# Antibody variants against Rpo11

The target is Rpo11, a subunit of the DNA-directed RNA polymerase of *Halorubrum lacusprofundi*. Its site is a largely acidic patch of loops, with adjoining parts of helices and strands.

Target sequence: MELRVIEKTDTELRIEIAGEDHTFMNVLKGVLLETDDVAAATYDMNPEQSGGQTEPVLTVKSESGDPLDVLAEGAESITDRTGALRDAVKAA

Starting antibody Fv: VH: QVQLVQSGAEVKKPGASVKVSCKASGYNFDEYFLHWVRQAPGQGLEWMGRIRPAIGKTKYAPRLQDRVTMTRDTSTSTVYMELSSLRSEDTAVYYCARLHQGEENYWGQGTTVTVSS VL: DVVMTQSPLSLPVTLGQPASISCKSSQSLVSSSGRTYLNWFQQRPGQSPRRLIYWASKRASGVPDRFSGSGSGTDFTLKISRVEAEDVGVYYCMQSRQYPYTFGQGTRLEIK

Structure prediction before any mutation:
């Protein structure tokens, strides 16, 4: 997974996430939208309008915090959820 | 031009409920939180909660959590705040606000709610 | 809850003189990335509040440069370099570091 920042403001981040698909991008969007400081999160699998293919682009808008920090919080949430699933499976 | 336009003044009896609306225009409704803040006569400001309009998810001040409900209608770009089991202490001006940092903030004109016995 | 304490609560000022308002928080308002979640609002008589300062020191768009904010951690100051007649009103600090957002009690600025 390679990351390329396309644009960053104090509260908004547009970032390319190379090598990921709809499944990962949708999970990431979902956990970001459950993060307290995230006002909006969307992704685009085909960001160019010219018909060329590019890597997926995530857009995150924070309410007040650094959008890179909220992205990292979202990634940590995915880790926590997969760990909880693994633990529940082991207990079954 | 961003505007937040609230519903009109309300007079209620103790034990009733009130529902205040806030219609947003001039921006993408789904991209910003809307907050509710109230102000009792001669008093300071109290944050009541906020809603994420894209998914309807809310966070409330713990002091009000059992009595406040915030909802939205995306087709009309409108947020609602309902406060139940009203008491005289709930007499206040109720504001909706877009408090996103890094951009201008916007406040509704306020809605006076009077709770009298 | 984070308690926000303002002083003074009443501030009579002569036109053209500086004014200074203090705000203290019961907890640090600084995140791990260094961002400080302190806001200042002005409420003129009969009007909705208006944000003056965010992130402790960043002036909101359209706010005159005679307003400035400073501080970090738990101690914050709003300064008005030269008070003008339109500055009459109540000033509130607010933390946005964690829910619930909380305001100071307000400082009433009056021309004496």
């Amino acid at each position: 997974m390679e990351l390329r920042v396309i644009e960053k403001t104090d509260t908004e981040l547009r970032i390319e996430i190379a090598g990921e698909d709809h499944t990962f991008m949708n999970v990431l969007k979902g956990v970001l939208l459950e993060t307290d400081d995230v006002a909006a999160a969307t992704y685009d699998m085909n960001p160019e309008q010219s018909g060329g293919q590019t890597e997926p682009v995530l857009t995150v808008k924070s309410e007040s915090g650094d959008p890179l920090d909220v992205l990292a919080e979202g990634a940590e949430s995915i880790t926590d959820r997969t760990g909880a699933l693994r633990d529940a499976v082991k207990a079954a | 031009q961003v505007q937040l336009v609230q519903s009109g003044a309300e007079v209620k009896k103790p034990g009733a409920s009130v529902k205040v609306s806030c219609k947003a225009s001039g921006y993408n409704f789904d991209e910003y939180f809307l907050h509710w803040v109230r102000q009792a006569p001669g008093q300071g400001l109290e944050w009541m909660g906020r809603i994420r309009p894209a998914i309807g998810k809310t966070k409330y001040a713990p002091r009000l959590q059992d009595r406040v409900t915030m909802t939205r209608d995306t087709s009309t770009s409108t947020v609602y705040m309902e406060l139940s089991s009203l008491r005289s202490e709930d007499t206040a001006v109720y504001y909706c606000a877009r408090l996103h940092q890094g951009e201008e903030n916007y406040w509704g004109q306020g809605t006076t709610v009077t709770v009298s016995s | 809850d984070v308690v926000m304490t303002q002083s003074p609560l009443s501030l009579p000022v002569t036109l053209g003189q500086p004014a200074s308002i203090s705000c203290k928080s019961s907890q640090s308002l600084v995140s791990s990335s260094g961002r400080t979640y302190l806001n200042w609002f002005q409420q003129r008589p009969g009007q909705s509040p208006r944000r003056l300062i965010y992130w402790a020191s960043k002036r909101a768009s359209g706010v005159p440069d005679r307003f400035s904010g400073s501080g970090s951690g738990t101690d914050f100051t709003l300064k008005i370099s030269r008070v003008e007649a339109e500055d009459v009103g109540v000033y509130y600090c607010m933390q946005s570091r964690q829910y619930p957002y909380t305001f100071g009690q307000g400082t009433r600025l009056e021309i004496k």

Binder residues are marked HC (heavy chain) or LC (light chain), and unmarked residues are the target's. Numbering is sequential along each chain. All structures and outcomes here come from computation, with no measured affinities behind them. Each variant is made from, and compared with, the best design so far, called the reference.

## 1. HC Tyr32Glu and HC Phe33Tyr

Is complex formation predicted to be favoured or disfavoured by HC Tyr32Glu with HC Phe33Tyr?

Result: Strongly disfavoured. In the reference, HC Tyr32 hydrogen-bonds to the target's Lys61, while HC Phe33 rests against Asp37, Val38, Ala39 and Glu63. The variant cannot be placed reliably on the target, so its contacts are unknown and neither mutation can be blamed alone.

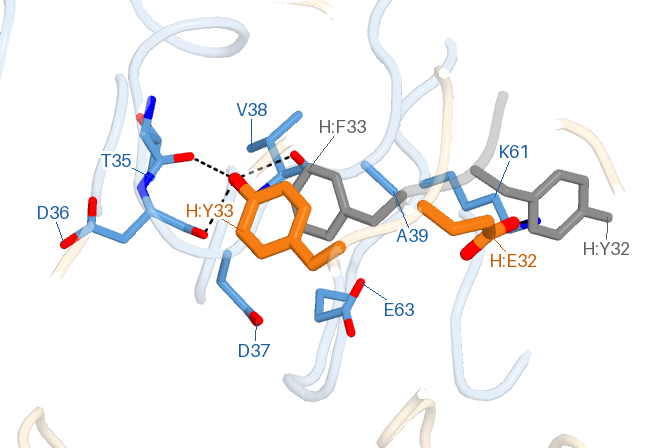
HC Tyr32Glu and HC Phe33Tyr, with old side chains in gray, new ones in orange and target residues, including Val38, Lys61 and Glu63, in blue. These views use one predicted model apiece and draw its polar contacts as dashes; the text follows the consensus of the predictions, so the two can differ.

## 2. HC Gly102Ser

HC Gly102Ser: good idea or bad idea for binding?

Result: Bad idea; predicted binding drops. This CDR-H3 glycine has no steady target contact, and serine only grazes Thr11 and Glu63. Backbone hydrogen bonds appear elsewhere, but HC His35 loses its bond to Glu63 and HC Phe33 leaves Val38 and Ala39. Glycine may allow a loop shape that serine disturbs.

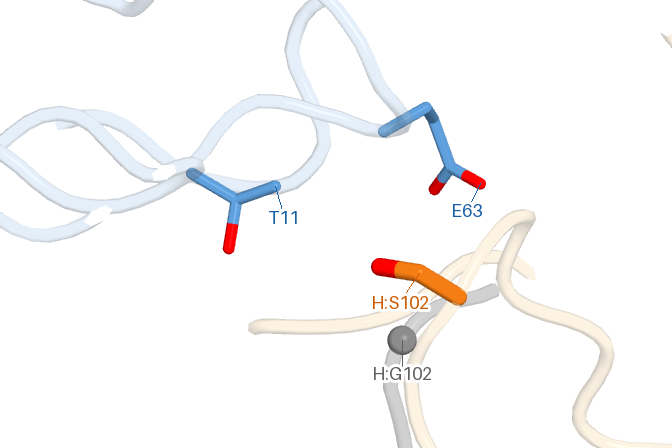
HC Gly102Ser near target Thr11 and Glu63, with the old binder laid onto the new pose.

## 3. HC Arg52Trp

Is the HC Arg52Trp variant predicted to improve on the reference?

Result: No, a large step backward. The CDR-H2 arginine hydrogen-bonds to the backbone of Leu33, Thr35 and Val38. Tryptophan simply lies against Ala39, and HC Tyr32 also loses hold of Lys61. A rigid ring probably cannot replace a flexible, positive donor among these backbone carbonyls.

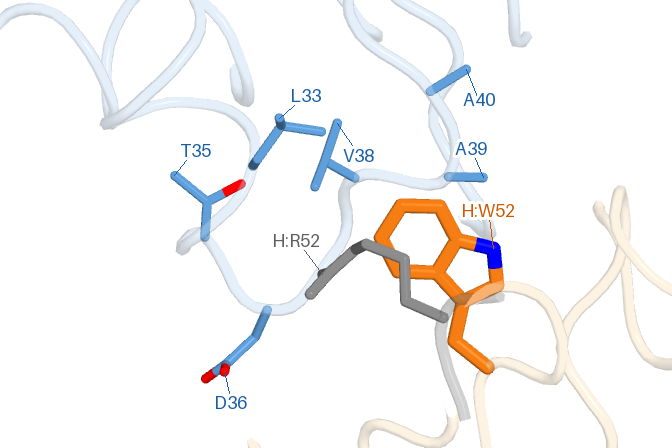
HC Arg52Trp beside target Leu33, Thr35, Val38 and Ala39.

## 4. HC Asn28Thr

Would you keep the HC Asn28Thr variant or drop it?

Result: Either way; predicted binding hardly shifts. Neither side chain steadily engages the target from this CDR-H1 position. Small gains and losses elsewhere appear to cancel, and the reference stays.

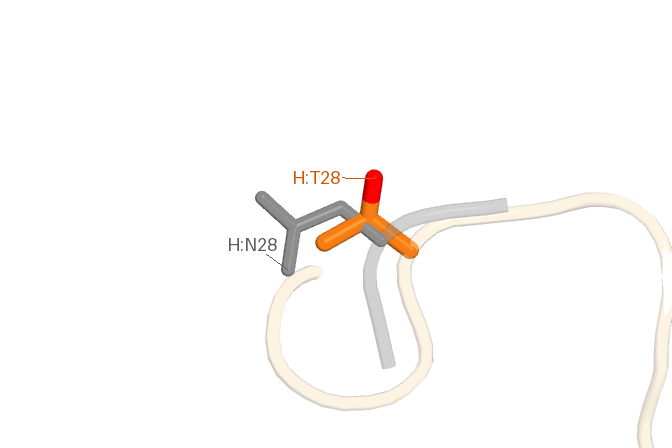
HC Asn28Thr, with no target residue close enough to draw.

## 5. HC Phe33Asn and HC Arg52Lys

Does predicted binding get worse or better with HC Phe33Asn and HC Arg52Lys?

Result: Better, most likely, and both are carried forward. In CDR-H1, HC Asn33 trades the ring's broad packing for a hydrogen bond to Glu63. HC Lys52 still bonds to the backbone of Thr35 and Val38, and reaches that of Asp36 in place of Leu33. A small polar donor and a flexible cation plausibly suit this oxygen-rich surface, though their separate contributions are unknown.

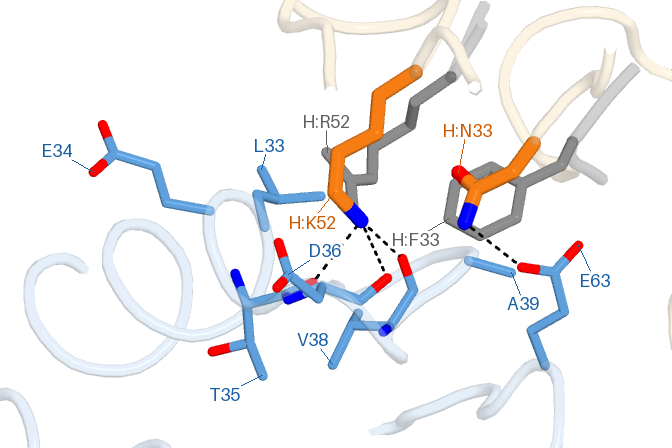
HC Phe33Asn and HC Arg52Lys with target Leu33, Thr35, Asp36, Val38 and Glu63.

## 6. LC Ala60Gly

Is complex formation favoured or disfavoured by LC Ala60Gly?

Result: Neither; predicted formation is essentially unaffected. This CDR-L2 position makes no lasting target contact with or without its methyl group. The reference is unchanged.

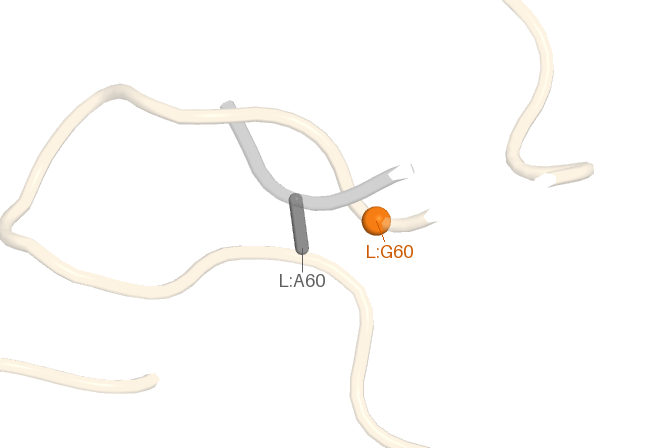
LC Ala60Gly, with no target residue near enough to show.

## 7. HC His35Lys

Is HC His35Lys a good idea or a bad idea for binding?

Result: Bad idea; modelled binding weakens. The CDR-H1 histidine sits against Glu63 and hydrogen-bonds to it. Lysine makes a salt bridge there instead, but HC Glu31 loses both its bridge to Lys61 and its contact with Ala40. The longer side chain may displace the loop, at a cost that the matching charge does not repay.

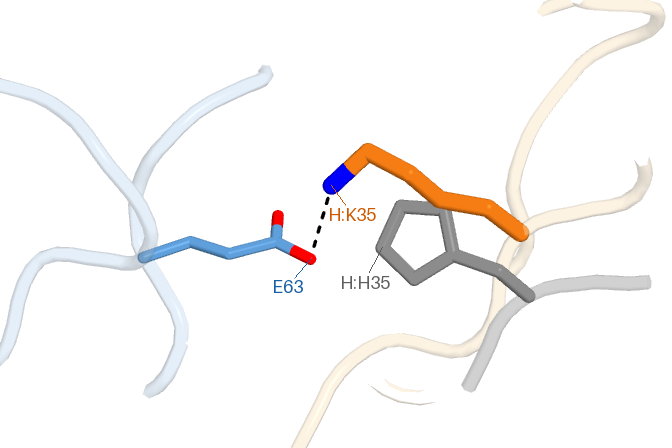
HC His35Lys beside target Glu63.

## 8. HC Gln101Glu and LC Ala56Val

Is the variant with HC Gln101Glu and LC Ala56Val predicted to be an improvement?

Result: No, roughly equal, so the reference stays. In CDR-H3, glutamate keeps the backbone-to-backbone hydrogen bond with Glu63 and the packing against Ser64. It gives up glutamine's contact with Thr11 and bond to the Ser64 backbone. LC position 56, in CDR-L2, has no steady contact in either form.

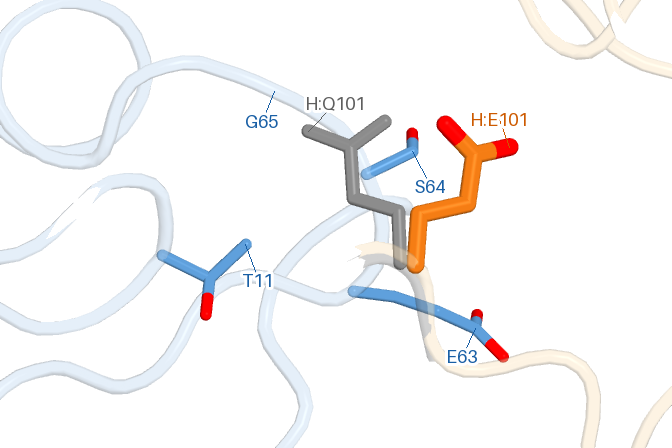
HC Gln101Glu with target Thr11, Glu63, Ser64 and Gly65.

## 9. HC His100Tyr

Would you keep HC His100Tyr or drop it?

Result: Either way; computed binding holds steady, and histidine stays. This CDR-H3 residue lies against Thr11 and Lys61 and bonds to the Ser62 backbone. Tyrosine bonds to Thr11 instead and extends its packing to Ser62 and Glu63, while HC Tyr32 loses packing against Lys61. Either polar ring seems to fit.

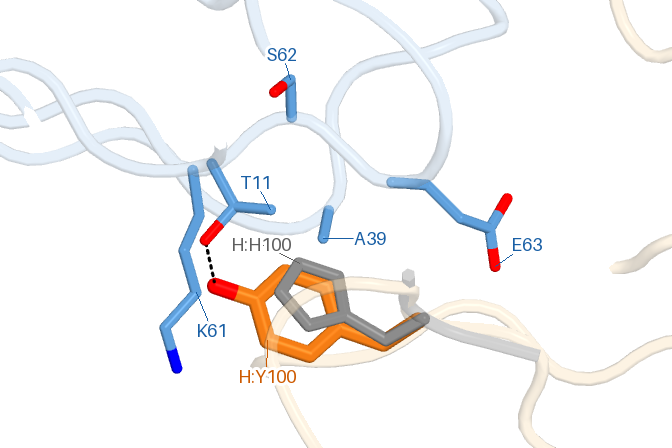
HC His100Tyr among target Thr11, Lys61, Ser62 and Glu63.

## 10. HC Asp30Thr and HC Gln101Gly

Is binding expected to get worse or better with HC Asp30Thr and HC Gln101Gly?

Result: Most likely neither, and the reference stands. HC position 30 only brushes the target around Ala39, before and after. HC Gly101 loses the contacts with Thr11 and Ser64 but keeps the backbone bond with Glu63, suggesting that the main chain does much of the work here.

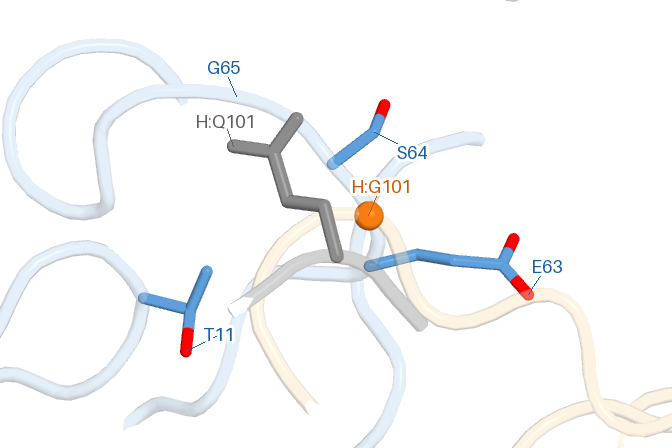
HC Gln101Gly near target Thr11, Glu63, Ser64 and Gly65.

## 11. HC Glu31Leu and LC Ser31Lys

Is complex formation favoured or disfavoured by HC Glu31Leu with LC Ser31Lys?

Result: Disfavoured in the prediction. HC Glu31 forms a salt bridge with Lys61, which leucine merely skims, and HC Tyr32 loses its Lys61 contacts too. In CDR-L1, LC Lys31 exchanges serine's hydrogen bond to Asp69 for packing there and a salt bridge with Glu73. The loosened CDR-H1 grip is a plausible cause, although HC Glu103 gains a bridge to Lys61 and neither mutation is tested alone.

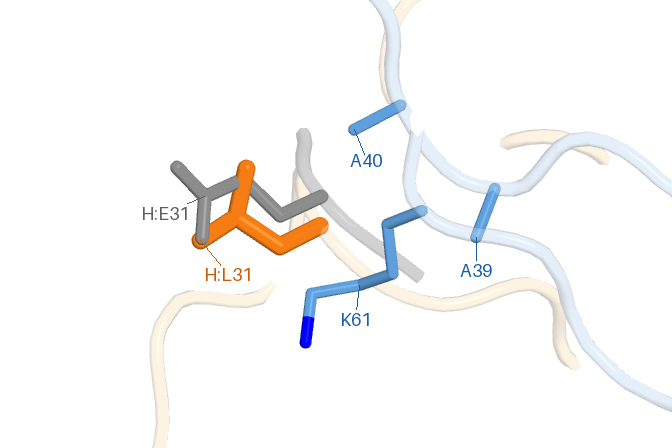
HC Glu31Leu beside target Ala39, Ala40 and Lys61.

## 12. HC Gln101Tyr

HC Gln101Tyr: good idea or bad idea?

Result: Bad idea; predicted affinity falls. Tyrosine retains glutamine's backbone bond with Glu63 and rests against Glu63 and Ser64. However, HC His35 and HC Ile55 lose packing, and HC Glu103 comes close to the like-charged Glu12. The bulky ring may push its neighbours into a poorer fit.

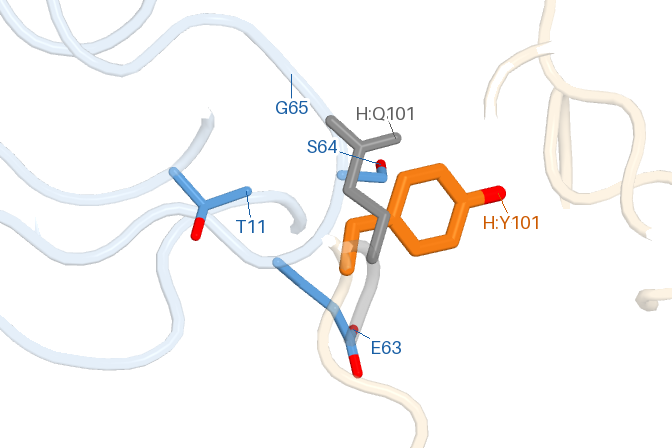
HC Gln101Tyr with target Thr11, Glu63, Ser64 and Gly65.

## 13. HC Gln101Glu

Is HC Gln101Glu on its own predicted to improve on the reference?

Result: Yes, a slight improvement, and it is carried forward. Glutamate again keeps the Glu63 backbone bond and Ser64 packing while leaving Thr11. The benefit may be indirect, since LC Arg35 gains hydrogen bonds to the backbone of Asp10 and Ser64 and moves away from Lys8. The tie in variant 8 also argues for a small effect.

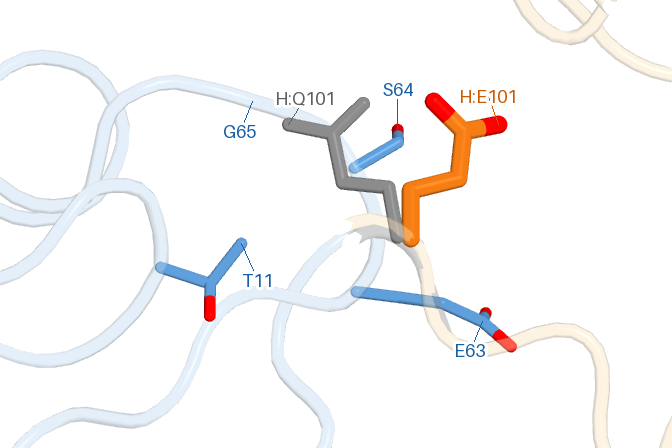
HC Gln101Glu beside target Thr11, Glu63, Ser64 and Gly65.

## 14. LC Ser31Asp and LC Ala60Gly

Would you keep or drop the variant with LC Ser31Asp and LC Ala60Gly?

Result: Keep it; predicted binding improves. Neither position steadily contacts the target in the reference, and LC Gly60 still does not. LC Asp31 sits near the like-charged Asp69, so its own contact does not explain the gain. Elsewhere, LC Arg35 adds a salt bridge with Asp10, and HC Lys52 shifts a hydrogen bond from the backbone of Asp36 to that of Leu33. Variant 6 hints that the aspartate matters more than the glycine, but it uses an earlier reference.

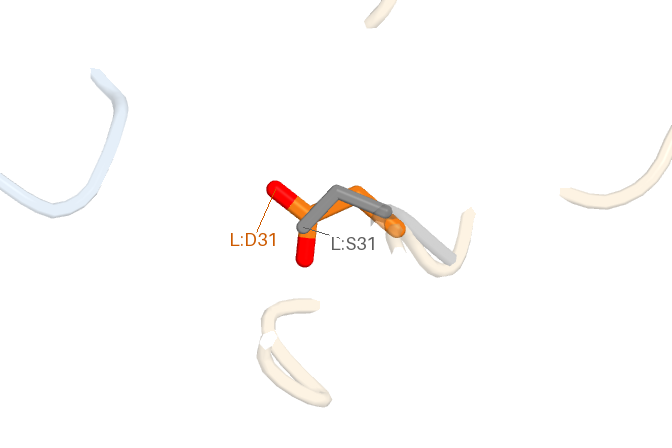
LC Ser31Asp, with no target residue close enough to draw.

## Which design is best overall?

Variant 14 is predicted to bind far better than the start, with a confidently modelled interface. It carries HC Phe33Asn, HC Arg52Lys, HC Gln101Glu, LC Ser31Asp and LC Ala60Gly.

Final sequence: VH: QVQLVQSGAEVKKPGASVKVSCKASGYNFDEYNLHWVRQAPGQGLEWMGRIKPAIGKTKYAPRLQDRVTMTRDTSTSTVYMELSSLRSEDTAVYYCARLHEGEENYWGQGTTVTVSS VL: DVVMTQSPLSLPVTLGQPASISCKSSQSLVDSSGRTYLNWFQQRPGQSPRRLIYWASKRGSGVPDRFSGSGSGTDFTLKISRVEAEDVGVYYCMQSRQYPYTFGQGTRLEIK

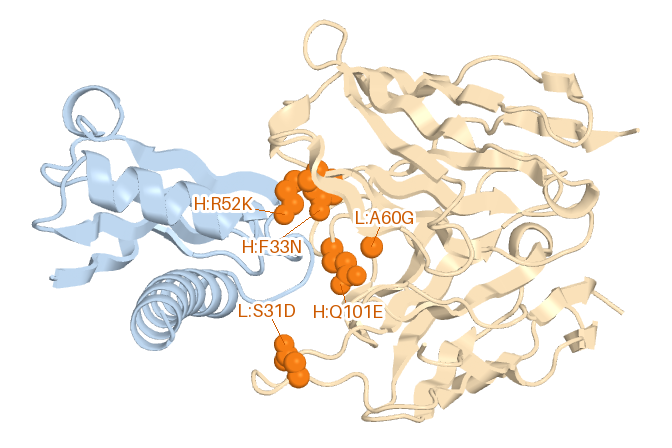
The whole final complex, with the target in pale blue, the binder in pale orange and side chains that differ from the start as orange spheres.

## What does this target want from a binder?

The predictions favour flexible, positive side chains along the target's stretch from Leu33 to Val38. HC Lys52 bonds to its backbone, HC Lys57 pairs with Glu34, and HC Arg50 and HC Lys59 pair with Asp36. Around Asp10, Ser64 and Gly65, LC Arg35 supplies charge and hydrogen bonds, while LC Tyr37 and LC Trp55 supply aromatic packing.

At Glu63, they favour compact hydrogen-bonding residues, HC Asn33 and HC His35, together with the backbone of HC position 101, where glutamate has a slight edge. Lys61 is well served by acidic HC Glu31, by HC Tyr32 and by a polar ring at HC position 100.

They disfavour bulky aromatics at HC positions 52 and 101, serine in place of HC Gly102, and variants that loosen CDR-H1's hold on Lys61. Avoid choosing by charge alone: lysine at HC position 35 gains a salt bridge yet weakens predicted binding, while the best design places LC Asp31 near another acid.